# Designing a minibinder for 2,3-bisphosphoglycerate-dependent phosphoglycerate mutase

The target is 2,3-bisphosphoglycerate-dependent phosphoglycerate mutase from Pseudomonadota.

Target sequence: MSGTLVLVRHGQSDWNLKNLFTGWRDPDLTELGIEEAKAGGKALADYGIKFDIAFTSVLIRAQRTCQLVLDAVGQSSLETIRDQALNERDYGDLSGLNKDDARAKWGEEQVHIWRRSYDVPPPGGESLRDTGARVWPYYLTDILPRVLSGEKVLVAAHGNSLRSLVMVLDKLTKEQILKLNLATGVPMVYKLNADSTVASKEVLGDMSGAH

Starting binder sequence: RRRRRDSDDLEDEEAFEEYFLKLAKRAAKKLRKYARKRGTPFLSEEEEKIIFNYFYRFFLFFLENTDYSVFFRFLR

Co-folded model of the target and the binder:
Amino acid sequence: MSGTLVLVRHGQSDWNLKNLFTGWRDPDLTELGIEEAKAGGKALADYGIKFDIAFTSVLIRAQRTCQLVLDAVGQSSLETIRDQALNERDYGDLSGLNKDDARAKWGEEQVHIWRRSYDVPPPGGESLRDTGARVWPYYLTDILPRVLSGEKVLVAAHGNSLRSLVMVLDKLTKEQILKLNLATGVPMVYKLNADSTVASKEVLGDMSGAH
Amino acid sequence: RRRRRDSDDLEDEEAFEEYFLKLAKRAAKKLRKYARKRGTPFLSEEEEKIIFNYFYRFFLFFLENTDYSVFFRFLR
Repeated sequence: MSGTLVLVRHGQSDWNLKNLFTGWRDPDLTELGIEEAKAGGKALADYGIKFDIAFTSVLIRAQRTCQLVLDAVGQSSLETIRDQALNERDYGDLSGLNKDDARAKWGEEQVHIWRRSYDVPPPGGESLRDTGARVWPYYLTDILPRVLSGEKVLVAAHGNSLRSLVMVLDKLTKEQILKLNLATGVPMVYKLNADSTVASKEVLGDMSGAH
Repeated sequence: RRRRRDSDDLEDEEAFEEYFLKLAKRAAKKLRKYARKRGTPFLSEEEEKIIFNYFYRFFLFFLENTDYSVFFRFLR
């Protein structure tokens, strides 16, 4: 039997609260974000999993979420690998702007296109396709082999970078991934077959939550 | 099909295929390493076929969902 892959989107950050495009900017979690991460960690502790290794991005909101989960499961010292392949979608020139600022600069229709297209990046940034193109090789070479060897692996990352993983795991189309929402802090537990296909998926909480 | 442009398209396809083969080899090496650490025997002939098949499925998935130029921006 193969191992387990757990995905957790970071808790609410200061820039989520302020409704700012964040990307590779590095705000920390709000108090609500900390509570969301702890709740996810408690859900995993109640689920009864112990991890062999953790992966996260190079952005502090994901790293702190990872640590809060590990604290909750009694594994505060677990080896954790940080890699920018798991960073959030880079929003480029949109970074730091709210929706009104962006619309004032480029127009409402252009901002709508950037927010709803699979393959149209904002200036200096990534589309969802671009994000996936860096996440998938990292999953394939660094994460998946551990899971297939029987390890229990935690990945704490971001809304768009995790949607790239869910696209592969759940075999979603481009259209389905554009509509997918991942709640902050709610763990998704995947158990994989030896051929890398998903044997089971369990969501430990309510994915309909706001951030 | 990829009958759009001459030698540039063929070079991109070959580079992508070569890169993907390297990814598959690295993943297989890591899988063997981690399996031995856990006491799980690897890699039998059957296990090698399983690994090859899942990399082939990922290769097809990449072709459908990205293109060569986007892919290379993030792989170094």

Every structure and outcome described here is predicted by computation, not measured.

## Variant 1: Phe71 to Leu

Q: Phe71, in the binder's third helix, rests against the target's Pro137. What happens when it becomes a smaller leucine?

A: The variant outperforms the starting design in silico and becomes the running best. Leu71 meets the target's Ala133 instead, while the binder's Arg38 gains a hydrogen bond to the backbone of target Gly150. Leucine may fit more easily against this part of the target helix.

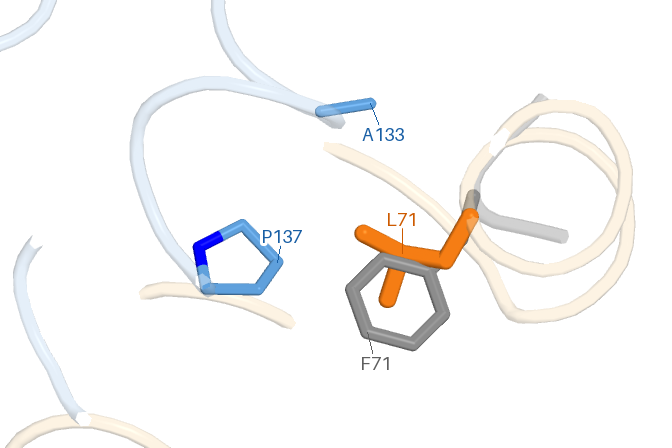
Phe71 to Leu, with the old side chain in gray, the new one in orange, and target residues Ala133 and Pro137 in blue. These views use one predicted model apiece and draw its polar contacts as dashes; the text goes by what most predictions agree on, which may be fewer bonds.

## Variant 2: Ala27 to Tyr

Q: Ala27, in the binder's first helix, touches the target's Leu140. How does a much larger tyrosine fare here?

A: It underperforms the running best in silico, so alanine stays. Tyr27 keeps that contact and reaches target Pro145, but the binder's Arg38 and Arg57 lose hydrogen bonds. The ring probably takes up enough room to disturb contacts elsewhere.

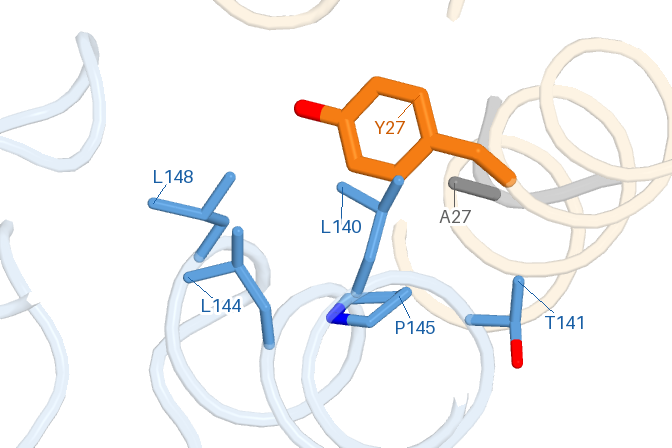
Ala27 to Tyr, near target residues Leu140, Thr141, Leu144, Pro145 and Leu148.

## Variant 3: Leu23 to Met

Q: The binder's Leu23, also in the first helix, lies against target Pro137, Leu140 and Thr141. What does a mutation to methionine do?

A: In silico, the variant underperforms the running best and is dropped. Met23 touches the same residues, so the local contacts do not explain the result. Farther along the helix, the binder's Arg38 loses contacts with target Ser149 and Gly150, which may contribute.

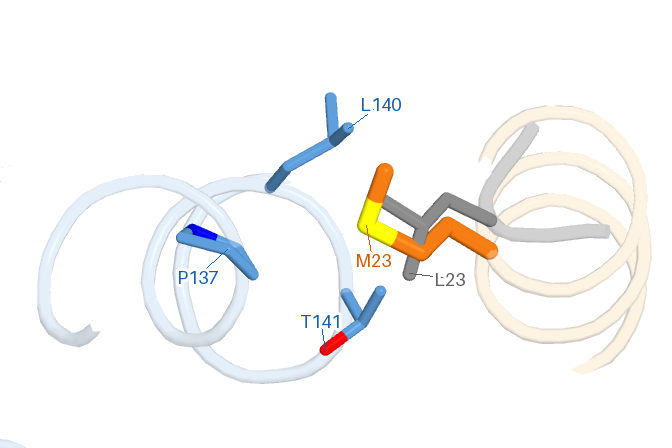
Leu23 to Met, beside target residues Pro137, Leu140 and Thr141.

## Variant 4: Phe58 to Leu

Q: Phe58, in the binder's second helix, sits among the target's Tyr139, Leu140, Leu144 and Val168. How does leucine compare?

A: Leucine underperforms the running best in silico and is not kept. It only grazes target Leu140 and Val168, and no longer reaches Tyr139 or Leu144. It is likely too small to fill this hydrophobic patch.

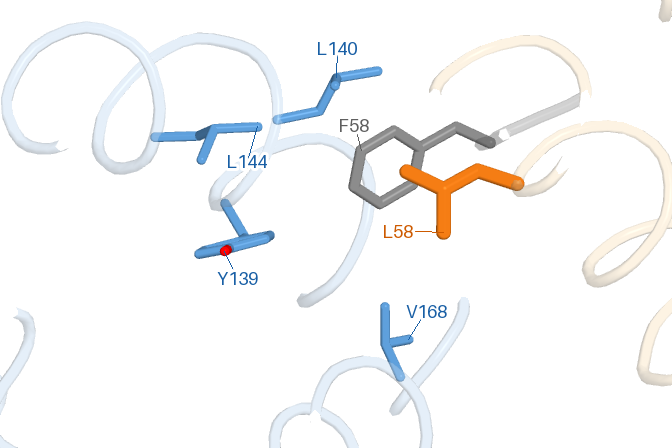
Phe58 to Leu, with target residues Tyr139, Leu140, Leu144 and Val168.

## Variant 5: Phe58 to Trp

Q: What if the binder's Phe58, on that same hydrophobic patch, becomes tryptophan?

A: The variant is about level with the running best in silico, and phenylalanine stays. Trp58 contacts target Leu140, Leu144 and Val168, though not Tyr139. Taken with the leucine result, this suggests that the patch suits an aromatic ring but offers no reward for a larger one.

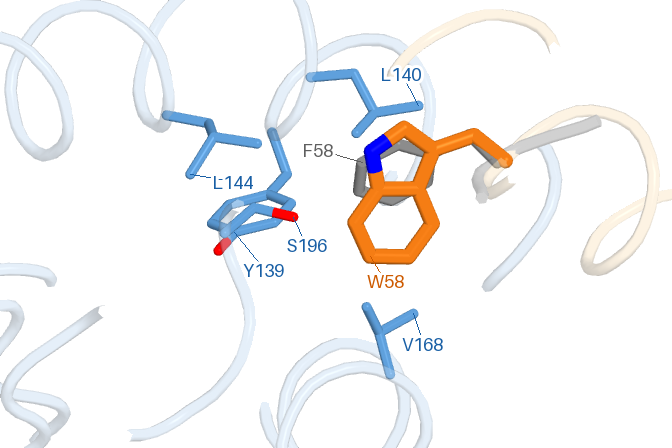
Phe58 to Trp, with target residues Tyr139, Leu140, Leu144, Val168 and Ser196.

## Variant 6: Ile50 to Met

Q: Ile50, in the binder's second helix, touches Ala194 in a target loop. What follows from a mutation to methionine?

A: Little changes in silico, and the running best stands. Met50 reaches target Asp195 as well as Ala194, while the binder's Arg57 loses its hydrogen bond to target Ser196. The gain and the loss may offset each other.

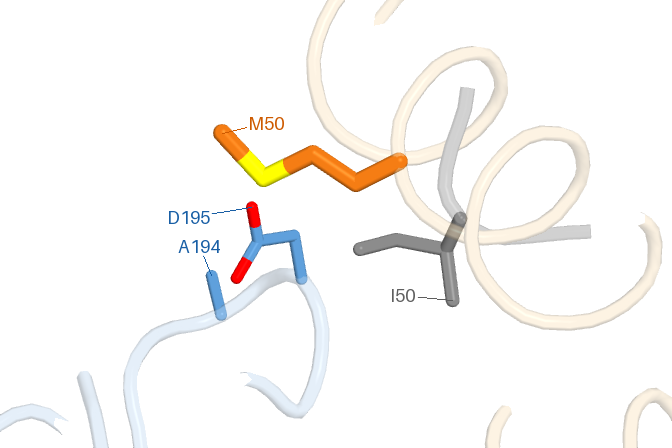
Ile50 to Met, beside target residues Ala194 and Asp195.

## Variant 7: Ala27 to Pro

Q: The binder's Ala27 faces target Leu140 from within the first helix. What is the effect of proline here?

A: This variant underperforms the running best by a wide margin in silico and is discarded. Pro27 still touches Leu140, but the binder's Tyr34 and Arg38 lose hydrogen bonds to target Arg146 and Ser149. Proline lacks the backbone amide hydrogen that a helix relies on, so it probably distorts the following turns.

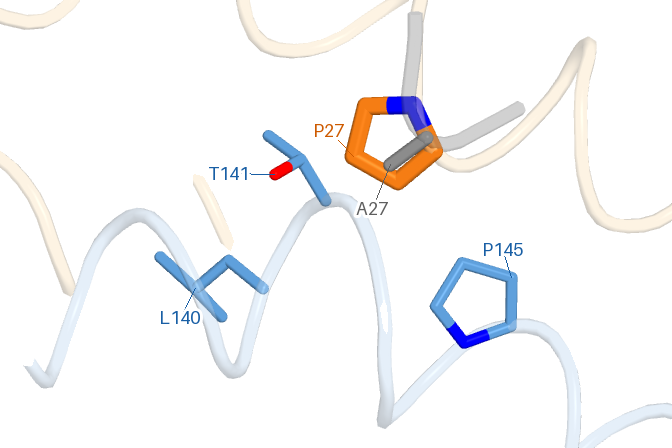
Ala27 to Pro, near target residues Leu140, Thr141 and Pro145.

## Variant 8: Tyr34 to Gln

Q: Tyr34, in the binder's first helix, lies against target Pro145 and Arg146 and hydrogen-bonds to the latter. How does glutamine do in its place?

A: It underperforms the running best in silico, so tyrosine remains. Gln34 makes only glancing contact with target Arg146, Ser149 and Glu151, and the binder's Leu31 loses touch with target Leu148 and Ser149. Glutamine can form hydrogen bonds, but apparently cannot replace the ring's broad surface.

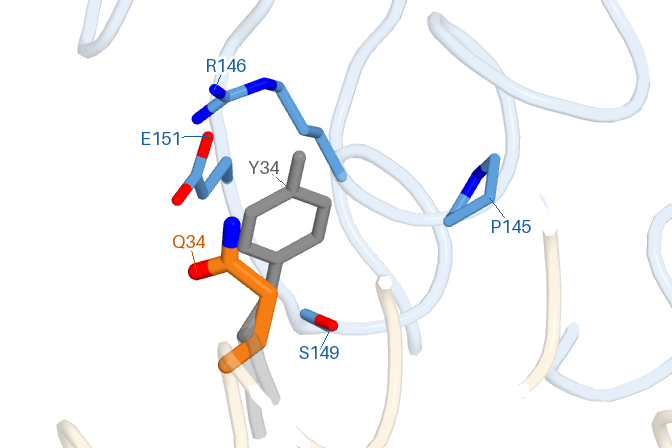
Tyr34 to Gln, with target residues Pro145, Arg146, Ser149 and Glu151.

## Variant 9: Asn53 to Tyr

Q: Asn53, in the binder's second helix, contacts the target's Asp195. What happens when it becomes tyrosine?

A: The result roughly matches the running best in silico, and the mutation is not carried forward. Tyr53 finds no lasting partner on the target, while the binder's Asp67 gains a salt bridge with target Arg129. Position 53 seems to contribute little.

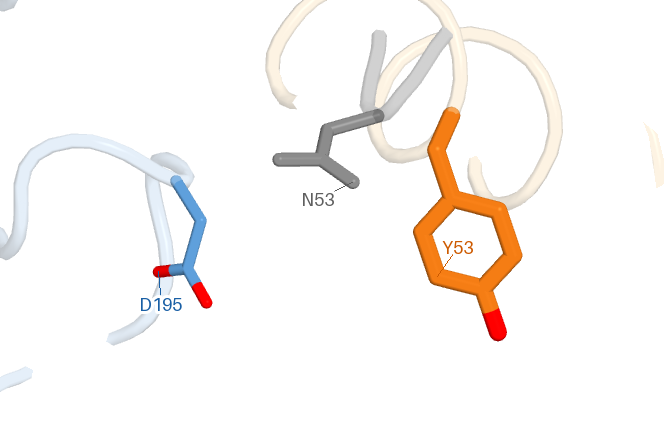
Asn53 to Tyr, with target residue Asp195.

## Variant 10: Leu31 to Met

Q: The binder's Leu31, in the first helix, nestles against target Pro145, Leu148 and Ser149. How does methionine fare there?

A: Methionine underperforms the running best in silico and is set aside. It keeps Pro145 and Leu148 but not Ser149, and the binder's Arg38 loses its hydrogen bond to target Gly150. A longer, unbranched side chain may seat this end of the helix less well.

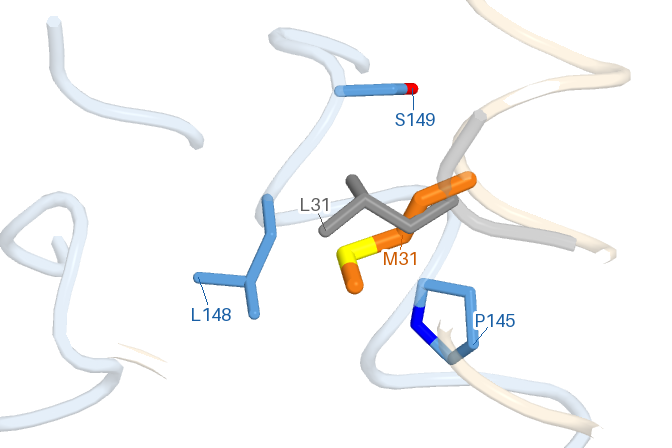
Leu31 to Met, beside target residues Pro145, Leu148 and Ser149.

## Variant 11: Tyr34 to Glu

Q: The binder's Tyr34 touches target Pro145 and the positively charged Arg146. What does a negatively charged glutamate do here?

A: In silico it underperforms the running best severely, and tyrosine is retained. Glu34 forms a salt bridge with Arg146, but also sits near the target's negative Glu151, and the binder's Lys30 and Leu31 lose packing. Repulsion probably adds to the cost of losing the ring, which would explain why glutamate fares worse than glutamine.

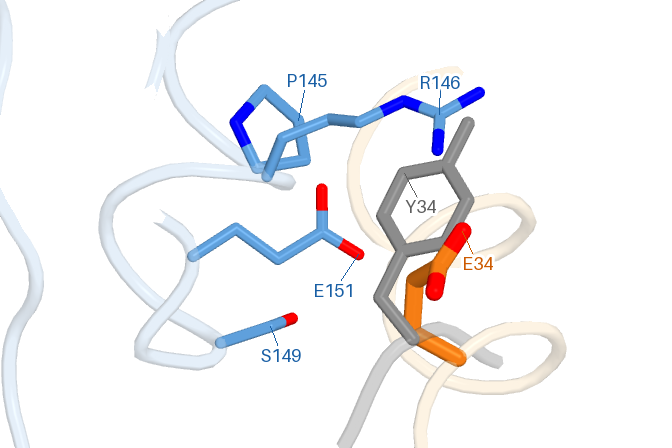
Tyr34 to Glu, with target residues Pro145, Arg146, Ser149 and Glu151.

## Variant 12: Phe74 to Tyr

Q: Phe74, in the binder's third helix, lies against target Glu126, Asp130 and Arg134. What comes of a mutation to tyrosine, which adds a hydroxyl?

A: The variant outperforms the running best in silico and replaces it. Tyr74 hydrogen-bonds to target Glu126 and touches Asp130, Ala133 and Arg134. The binder's Arg76 gains a salt bridge with target Asp83, while its Arg38 loses one with target Asp52. A ring with a polar tip likely suits these charged surroundings.

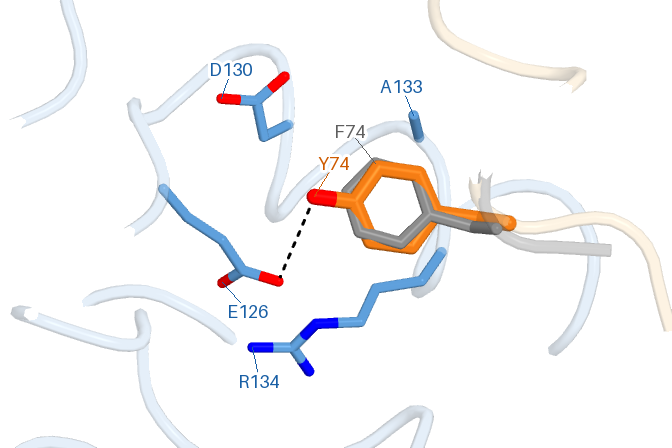
Phe74 to Tyr, among target residues Glu126, Asp130, Ala133 and Arg134.

## Variant 13: Phe61 to Gln

Q: Phe61, in the binder's second helix, contacts the target's hydrophobic Trp136, Met167 and Val168. What happens with a polar glutamine instead?

A: It outperforms the running best in silico and is carried forward with Leu71 and Tyr74. Gln61 merely brushes target Lys174, but the binder shifts its pose. The binder's Phe58 leaves target Leu140 and Leu144 to take over Phe61's former partners, and its Phe55 fills the vacated patch.

In effect, the second helix's contacts move by about one turn. The gain probably comes from this new seating more than from any contact of glutamine itself.

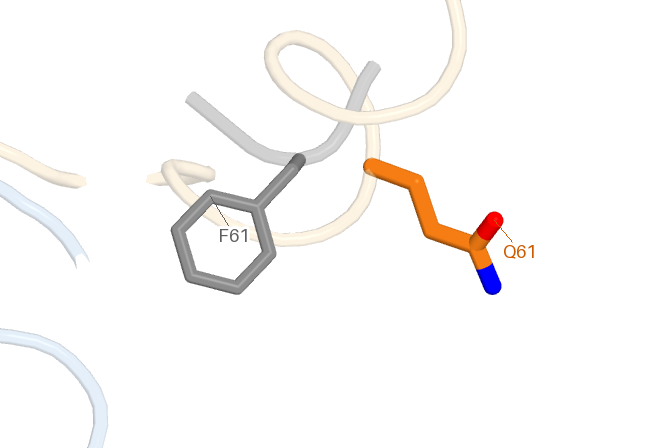
Phe61 to Gln, with the old binder laid onto the new pose and no target residue close enough to draw.

## Variant 14: Thr40 to Ile

Q: Thr40, in the loop after the binder's first helix, hydrogen-bonds to the backbone of target Ser149. How does isoleucine compare?

A: It underperforms the running best heavily in silico, so threonine stays. Ile40 only skims target Met1 and Ser149, and the binder's Leu43, Ile51 and Tyr54 also lose contacts. Isoleucine is branched like threonine but has no hydroxyl, suggesting that the hydrogen bond anchors the loop and the helix beyond it.

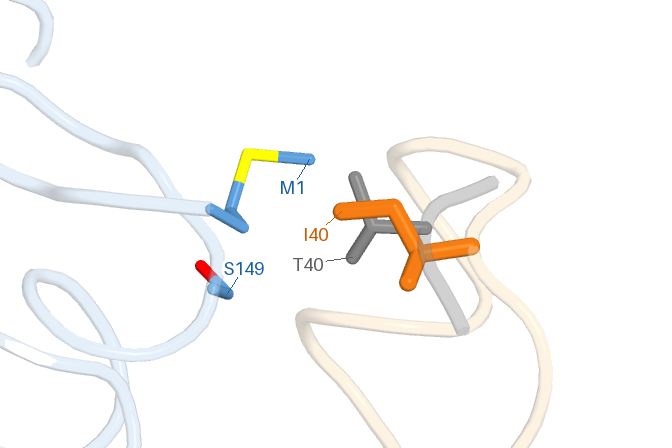
Thr40 to Ile, near target residues Met1 and Ser149.

## Variant 15: Phe52 to Glu

Q: Phe52, in the binder's second helix, leans on the target's Leu140. What does a mutation to glutamate bring?

A: The variant greatly underperforms the running best in silico and is dropped. Glu52 has no stable contact with the target, the pose moves, and the binder's Ile51 parts from target Asp195 and Ser196. A charge is probably a poor substitute for a ring beside this hydrophobic surface.

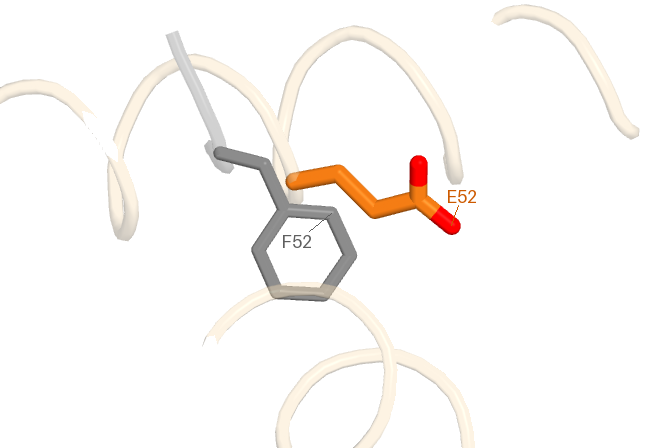
Phe52 to Glu, with the old binder overlaid on the new pose and no target residue near enough to show.

## Variant 16: Leu31 to Ile

Q: In the running best, the binder's Leu31 touches target Pro145 and Leu148. What if it becomes its isomer, isoleucine?

A: The two designs perform about equally in silico, and leucine is kept. Ile31 holds the same partners, and the binder's Glu47 gains contact with target Asp195. Branched hydrophobic residues may suit this spot better than methionine, although that mutation was made in the earlier pose.

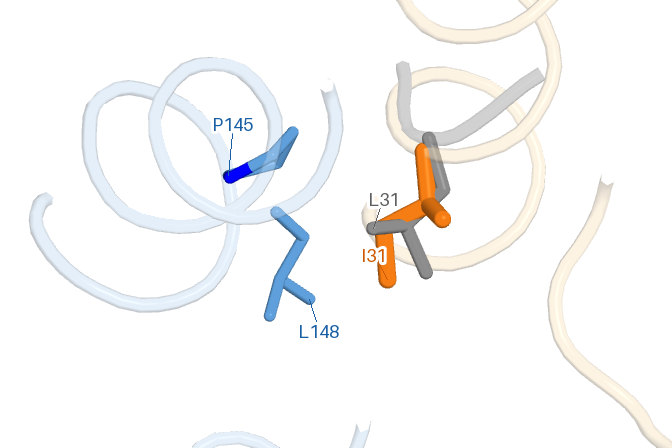
Leu31 to Ile, beside target residues Pro145 and Leu148.

## Variant 17: Asn65 to Asp

Q: Asn65, in the loop after the binder's second helix, lightly touches the target's Arg129. What is the effect of a negatively charged aspartate?

A: The variant is on a par with the running best in silico and is not adopted. Asp65 stays at the fringe of Arg129 and forms no salt bridge. The contact is probably too loose for the opposite charges to matter.

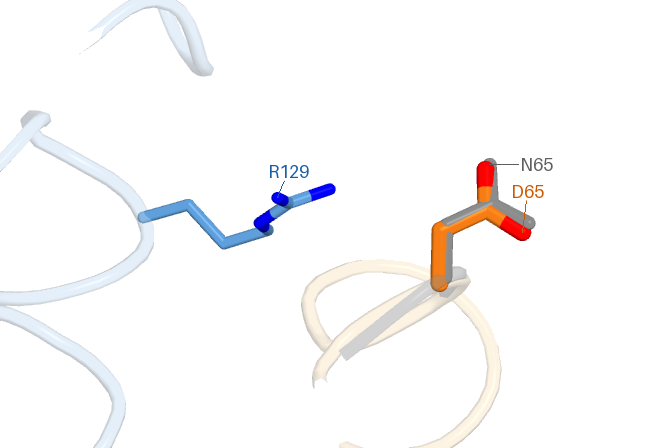
Asn65 to Asp, with target residue Arg129.

## Variant 18: Phe55 to Leu

Q: Phe55, in the binder's second helix, now sits among target Tyr139, Leu140, Leu144 and Val168. How does leucine fare in its place?

A: Leucine underperforms the running best in silico, so phenylalanine remains. Leu55 makes only faint contact with target Trp136, Leu140 and Leu144. This echoes Phe58 to Leu in the earlier pose: the patch seems to favor an aromatic ring, whichever binder position supplies it.

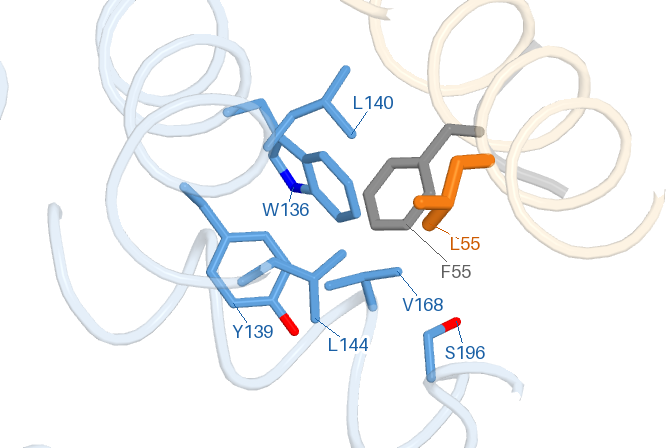
Phe55 to Leu, with target residues including Trp136, Tyr139, Leu140, Leu144 and Val168.

## What this target wants from a binder

The overall best is variant 13, which combines Phe71 to Leu, Phe74 to Tyr and Phe61 to Gln. It far outperforms the starting design in silico, and its interface is predicted with confidence.

Final binder sequence: RRRRRDSDDLEDEEAFEEYFLKLAKRAAKKLRKYARKRGTPFLSEEEEKIIFNYFYRFFLQFLENTDYSVLFRYLR

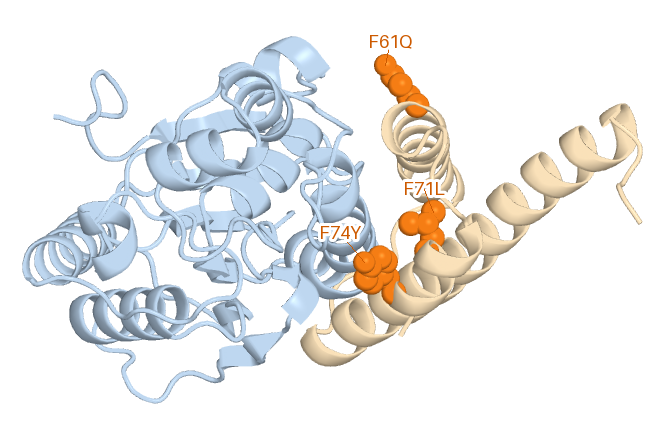
The whole final complex, with the target in pale blue, the binder in pale orange, and side chains that differ from the start as orange spheres.

At the center, the predictions favor aromatic residues on the binder's second helix. Phe55 covers target Tyr139, Leu140, Leu144 and Val168, with Phe52 also meeting Leu140. The binder's Phe58, Phe59 and Phe62 gather around target Trp136. Glutamine is favored over phenylalanine at binder position 61, apparently because of the pose it allows.

Along the first helix, they favor leucine at 23, a small alanine at 27, and leucine or isoleucine at 31. Tyr34 supplies both packing and a hydrogen bond to target Arg146. Polar contacts complete this side: the binder's Lys30 and Arg38 pair with target Asp142 and Asp52, respectively, and its Arg38 and Thr40 hydrogen-bond to the target backbone around Ser149.

On the third helix, they favor Leu71 and Tyr74 near target Ala133, although Tyr74's hydrogen bond to target Glu126 does not appear in the final pose.

The predictions disfavor shrinking the central ring to leucine, placing tyrosine or proline at binder position 27, and using methionine at 23 or 31. They also argue against removing the ring at 34 or the hydroxyl at 40, and especially against glutamate at 34 or 52.